User: I have a nanobody designed against a CENP-V/GFA domain-containing protein from Pseudomonadota.

Target: MAFEANREMPPVVPCHCTQCRKWSGHFWAATSVAMADFRLVRDEGLRWFRASDTASRGFCALCGSSLSWKPDGRDRMSFSPGAVDGPTGLATGHHIFMDEAGDYCRVSDGTPHYPGDDEA

Starting binder: EVQLQESGGGLVQAGGSLRLSCAASGRGSSFSVMGWFRQAPGKEREFVAEIRRHDGFRYYADSVKGRFTISRDNAKNTVYLQMNSLKPEDTAVYYCAAIRNIFGAFDYWGQGTQVTVSS

Predicted complex (target, then binder):
């Protein structure tokens, strides 16, 4: 599965919460695009899992990749920058739920780290 | 106990400008995303604009791009919507809305402020 990197995308936010760790093996990091700009290069394996009453996760049934997060009613699609082929121009902006990070995870990238959500 | 309070609505002539404000108050009111929706009589509520707290990333509905500007003062916990080149079709109740964390949905809403654009 691959996405096109041809629209303005915000800085990447890694989420270290338990659900994201279980889904991706470490943490799950995302950027986003407007729904109108969300395009898949290959979509034959894309499947959706209902992650809660309010959001779904997209994954590839052919290769197992963790791809996307879609809250109900929102006009933006969150997705893994790792699913973009080639240069993205993105950088990590900040990390959330660091209190839930695996004990094997050390982050020394100089960005803000929040123990929970990114509320100040 | 979190509250979003809109202000700045009113009557304005087509081609004019108006600036809306929304102040967030209460514990936990430093929202990751704040934005604006609007609802015209007999129509469904529609997205207008949003802005992220940490990086200032802005996103606009196509219908308002180039005319409206969203901004945010994090020290005052306030988001603004500068509306220029107003048209009669911009007439609506404008709602402030917010998302607690970056991956959530708009779960926090103000009561709305009326904007009326006359020809």

How does it sit on the target?

Reply: The structures are computed, not measured, so every effect on binding is a prediction. Numbering runs sequentially along each chain, with no antibody scheme.

The binder's CDR2 lies along the target's E8 to P11 loop and reaches H94, Y114 and R74 to R76. CDR3 meets target strand residues, including V13 and W69. All three CDRs touch the target's acidic tail, D117 to A120.

User: The first round is F103L. The binder's F103, in CDR3, packs against target V13, C15, A30, W69, S78 and I96, and its backbone hydrogen-bonds to W69. How does the mutation alter recognition?

Reply: Predicted recognition worsens. L103 keeps W69 and I96 and picks up D117, but loses the other contacts and the hydrogen bond. Leucine probably cannot fill this largely hydrophobic pocket as a flat ring does. The starting design remains the incumbent.

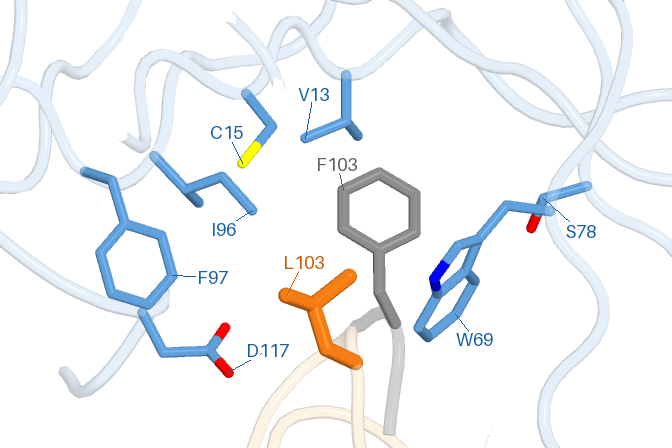
F103L near target V13, W69 and I96, with the old side chain gray, the new one orange and target residues blue. The close-ups each come from a single predicted structure, whose polar contacts are dashed; a bond that most other predictions lack is treated as absent in the text.

User: The binder's F57, in CDR2, rests on target E8, M9, P10 and R76. Does F57M improve or worsen binding?

Reply: It worsens predicted binding. M57 holds only E8 and P10, and the binder's Y59 shifts toward target E8, giving up its hydrogen bond to D75. A flexible chain seems less able than a ring to span this surface.

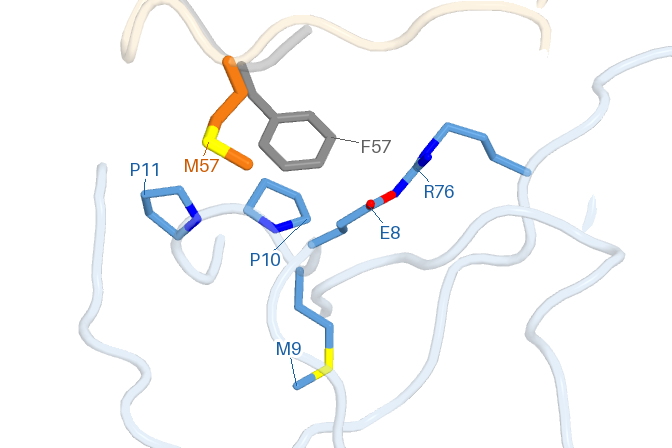
F57M beside target E8, M9, P10 and R76.

User: The binder's H54, in CDR2, packs on target H94, Y114 and D118, hydrogen-bonding to Y114 and the D118 backbone. Its I102, in CDR3, makes a backbone hydrogen bond to target R74. If built, would H54V/I102V beat the incumbent?

Reply: Most likely, yes. V54 still rests on H94 and Y114, without the hydrogen bonds. V102 keeps the R74 bond, packs on V13 and D118, and adds a backbone bond to D118. Smaller side chains may let the loops settle closer, though neither mutation can be credited alone. The pair becomes the incumbent.

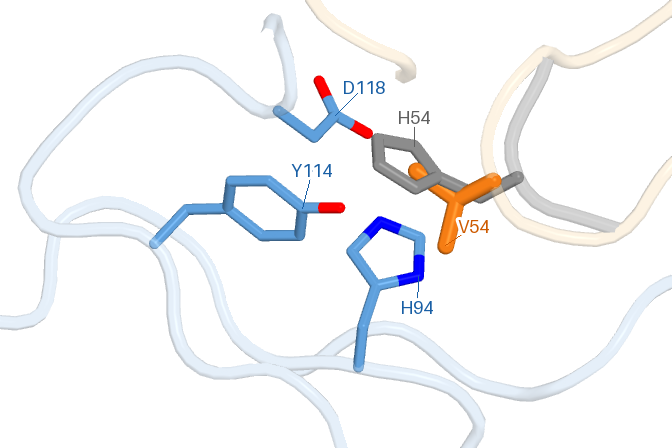
H54V with target H94, Y114 and D118.

User: Does V54Y, replacing that valine against target H94 and Y114, damage the interface?

Reply: Yes, binding likely suffers. Y54 keeps H94 but trades Y114 for P112, and the binder's R53 and V102 lose hydrogen bonds to target D118. The large ring probably unsettles the neighboring grip on the tail, so valine stays.

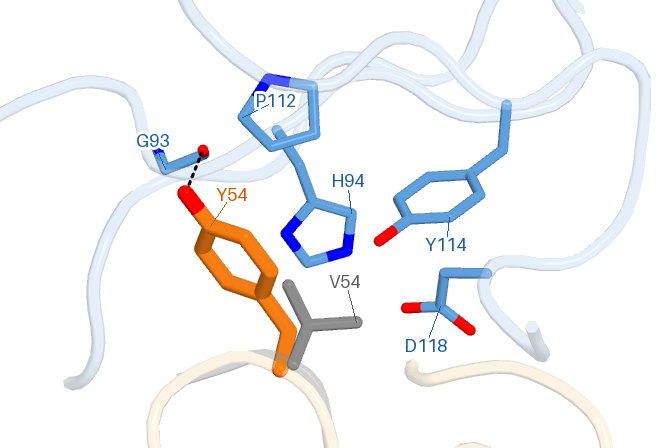
V54Y among target H94, P112, Y114 and D118.

User: What happens to recognition with F103S, which replaces the ring in the target's pocket around W69?

Reply: It is predicted to worsen sharply. S103 only grazes target T54, W69 and P71, and the binder's V102 loses its hold on V13. A small polar side chain presumably leaves the pocket unfilled.

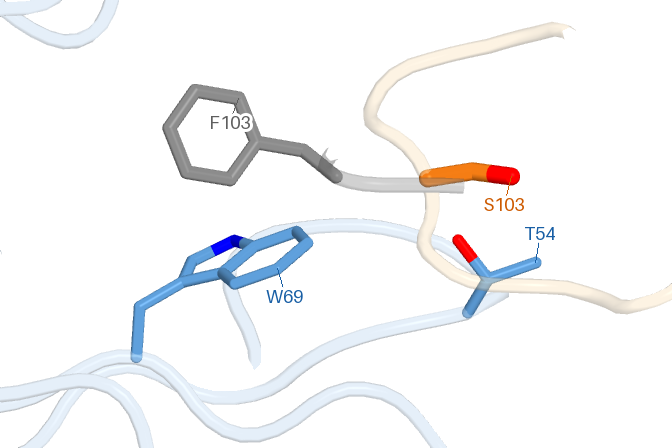
F103S near target T54 and W69, with the old binder laid onto the new pose.

User: And is F103G, at that same pocket, better or worse for binding?

Reply: Much worse, by prediction. No reliable binding arrangement emerges, so there are no contacts to read. Glycine offers the pocket no side chain and may also loosen CDR3.

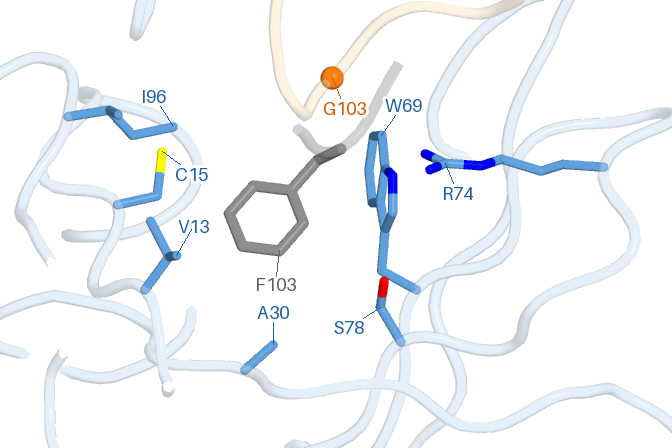
F103G laid onto the earlier design's pose, near target V13, C15, W69 and I96.

User: F57I changes the ring lying across target E8 to P10 and R76. Would that variant outdo the incumbent?

Reply: Probably not; it is expected to fall short. I57 touches only P10, and the binder's R52 and D55 lose contacts with target P11. As with methionine, being hydrophobic seems insufficient without the ring's breadth.

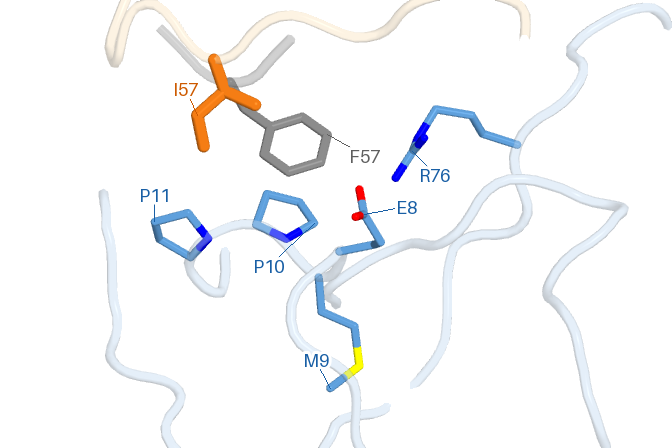
F57I beside target E8 to P11 and R76.

User: The binder's D55, in CDR2, packs on target P11. Does D55K harm the interface?

Reply: Yes, binding likely suffers badly, and the model cannot place the binder with confidence. The P11 contact alone does not explain that. Reversing the charge so close to the binder's own R52 and R53 might disturb the loop.

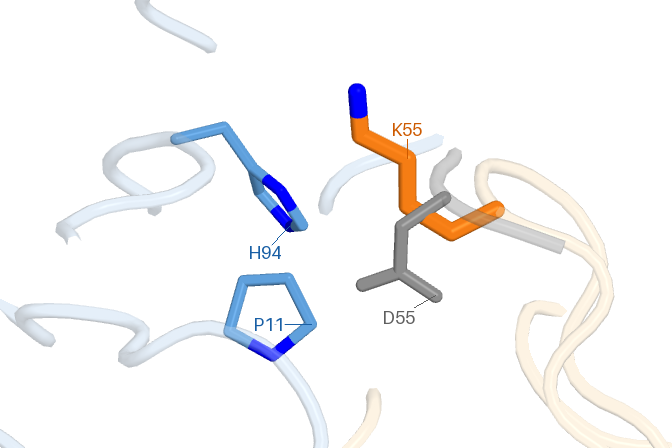
D55K near target P11 and H94.

User: The binder's G28, in CDR1, just brushes target E119. How does G28R affect recognition?

Reply: Predicted recognition improves. R28 forms salt bridges with target D117 and E119, plausibly because its long, positive side chain reaches acidic groups that glycine cannot. G28R joins H54V/I102V in the incumbent.

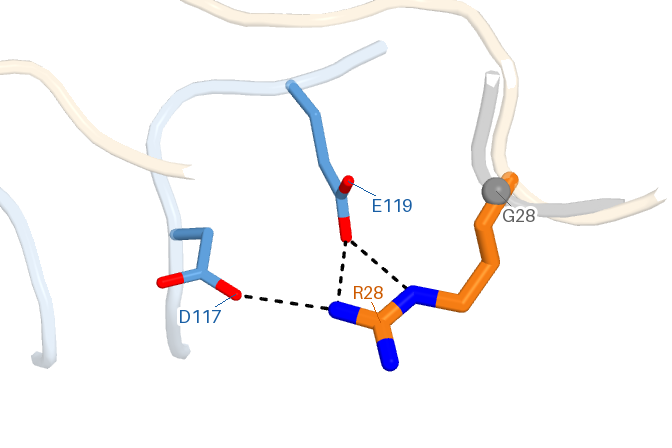
G28R with target D117 and E119.

User: R28K/V33D alters that arginine bridging target D117 and E119, along with the binder's V33, a CDR1 residue that skims target R74. Does the pair help or hurt?

Reply: It hurts predicted binding greatly. K28 packs on E119 without either salt bridge, D33 still hardly reaches R74, and the binder's R53 loses a hydrogen bond to target Y114. Lysine may bridge less well than arginine's broad tip, or aspartate may be poorly accommodated; this round cannot separate them.

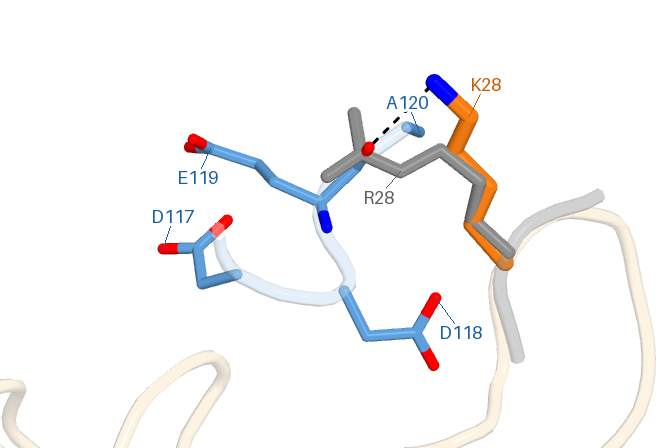
R28K beside target D117 to A120.

User: F57A/G104A changes the ring on target E8 to P10 and R76, plus the CDR3 glycine whose backbone hydrogen-bonds to target R74. Could it beat the incumbent?

Reply: Probably not; it is predicted to fall far short, with no dependable pose. Losing the ring fits the earlier results at 57, but an added methyl at 104 could also crowd the loop, so the blame is unresolved.

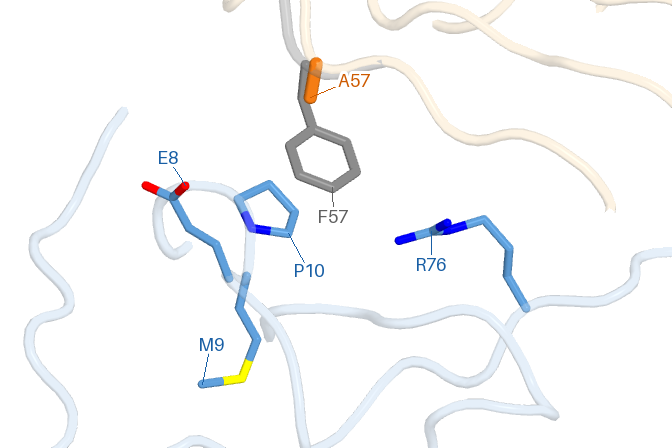
F57A near target E8, M9, P10 and R76.

User: In the incumbent, the binder's R52, in CDR2, lies against target P10. Is R52T damaging?

Reply: Yes, binding likely suffers heavily. T52 makes no lasting target contact, and the binder's Y59, R100 and V102 lose packing on target D75, D117 and D118 respectively. The long arginine may brace the interface well beyond its own contact.

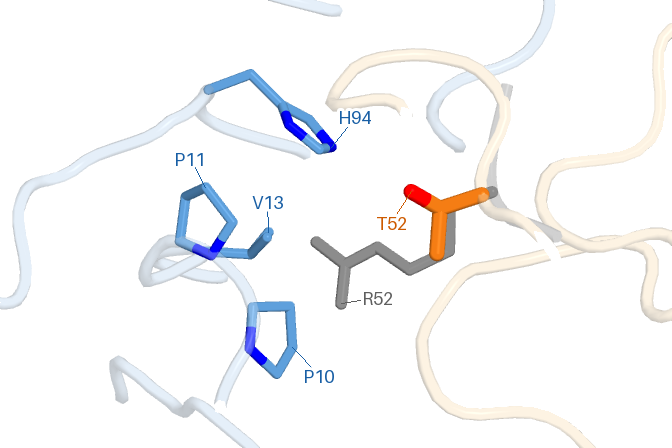
R52T near target P10, P11, V13 and H94.

User: R28G/V54R swaps the arginine bridging target D117 and E119, and the valine on target H94 and Y114. How does recognition respond?

Reply: It worsens greatly in the prediction. G28 is back to brushing E119. R54 keeps valine's packing and hydrogen-bonds to Y114 and the D118 backbone, but the binder's R53 loses those same bonds. R54 may simply displace its neighbor, though its effect cannot be separated from the lost salt bridges.

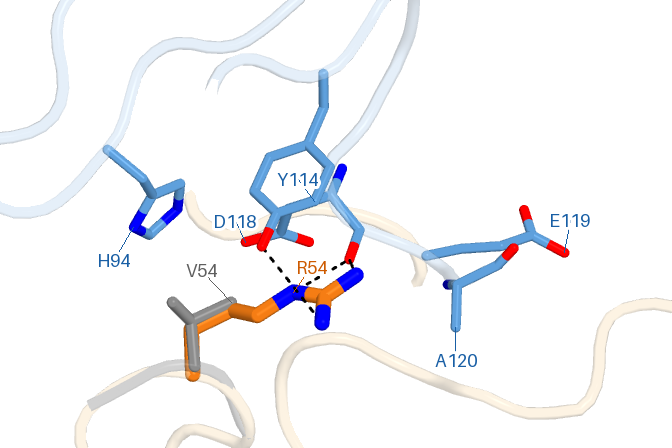
V54R among target H94, Y114, D118 and E119.

User: Does F103I, in the pocket lined by target V13, W69 and I96, improve binding or worsen it?

Reply: It worsens predicted binding by a wide margin. I103 packs only on W69 and lacks the backbone hydrogen bond. Together with leucine, serine and glycine, this suggests the pocket needs phenylalanine's size and shape as well as its hydrophobicity.

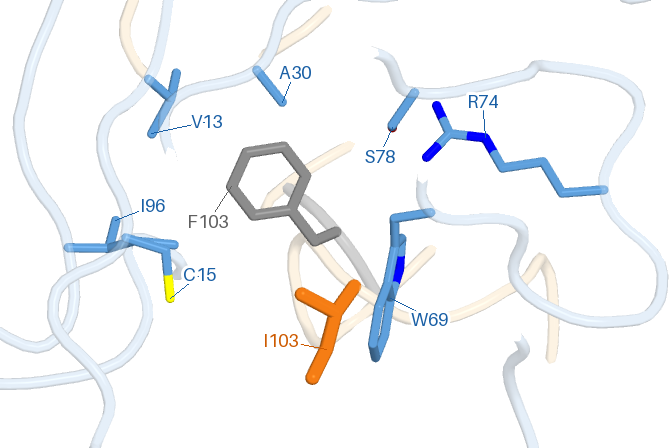
F103I near target V13, C15, W69 and I96.

User: In CDR2, the binder's E50 forms a salt bridge with target R74, while Y59 packs on target A34, D75 and R76 and hydrogen-bonds to D75. Would E50A/Y59K overtake the incumbent?

Reply: Probably not; it is expected to trail far behind, and no trustworthy pose is found. Alanine cannot form the salt bridge, and lysine brings positive charge near the target's arginines. Either could be responsible.

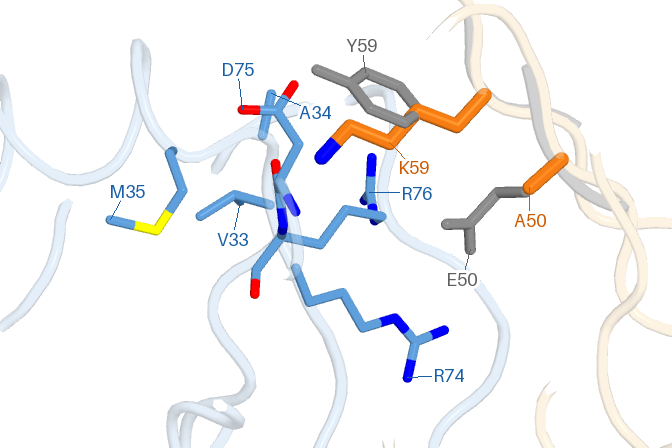
Y59K and E50A laid onto the earlier design's pose, near target A34, R74, D75 and R76.

User: Does V33E, on its own, damage the interface where the binder's valine skims target R74?

Reply: Yes, binding likely suffers, even though E33 gains a salt bridge to R74. The contacts do not explain this. Perhaps burying another acid near an arginine already paired with the binder's E50 costs more than it returns.

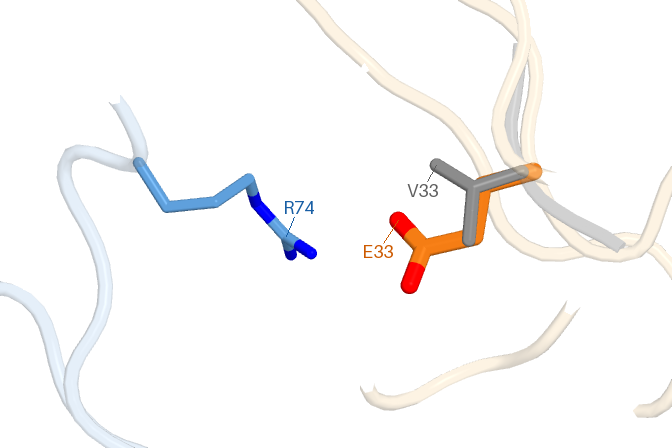
V33E with target R74.

User: How does Y59H change recognition, given the tyrosine's packing on target A34, D75 and R76 and its hydrogen bond to D75?

Reply: Recognition is predicted to improve. H59 keeps all of that and adds hydrogen bonds to R76 and the D75 backbone, while the binder's F106 comes to rest on target R74. A compact ring that can both donate and accept hydrogen bonds probably suits this mixed-charge patch. Y59H enters the incumbent.

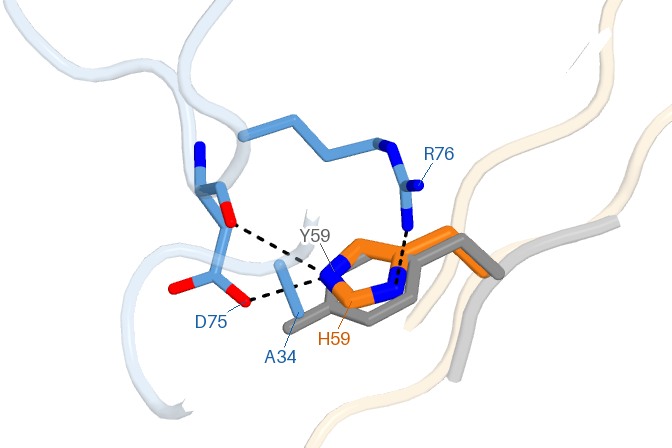
Y59H with target A34, D75 and R76.

User: Which design comes out best overall?

Reply: The one carrying G28R/H54V/Y59H/I102V. Its modeled interface is confident, and it is predicted to bind far better than the start.

Final binder: EVQLQESGGGLVQAGGSLRLSCAASGRRSSFSVMGWFRQAPGKEREFVAEIRRVDGFRHYADSVKGRFTISRDNAKNTVYLQMNSLKPEDTAVYYCAAIRNVFGAFDYWGQGTQVTVSS

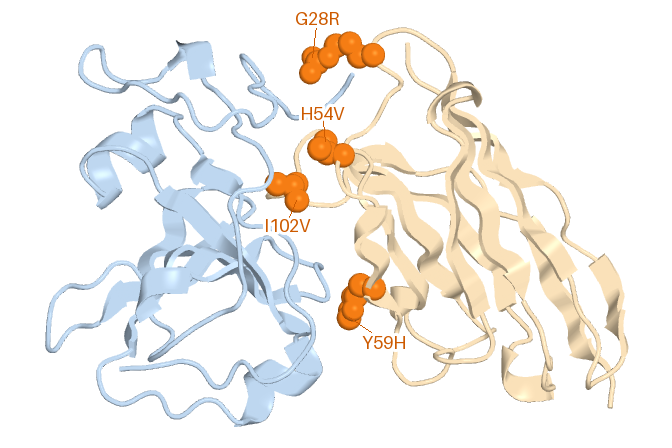
The final complex, with the target pale blue, the binder pale orange and side chains that differ from the start as orange spheres.

User: What does this target want from a binder?

Reply: The predictions favor phenylalanine at binder position 103, filling the pocket around target V13, W69 and I96, and at 57, spanning target E8 to P10 and R76. Beside target P10 and P11, they favor keeping the binder's R52 and D55.

The target's acidic tail suits arginine at 28, alongside the binder's R53 and R100. The target's R74 to R76 stretch suits histidine at 59, with the binder's E50 and the backbones of 102 and 104 holding R74, although 50 and 104 are never changed alone. Compact valines at 54 and 102 are favored as a pair.

The predictions argue against non-aromatic replacements at 57 or 103, a short side chain at 52, lysine at 55, bulk at 54 and an acid at 33. A new salt bridge or hydrogen bond is not enough by itself; the favored mutations add contacts while leaving the neighboring residues' grip intact.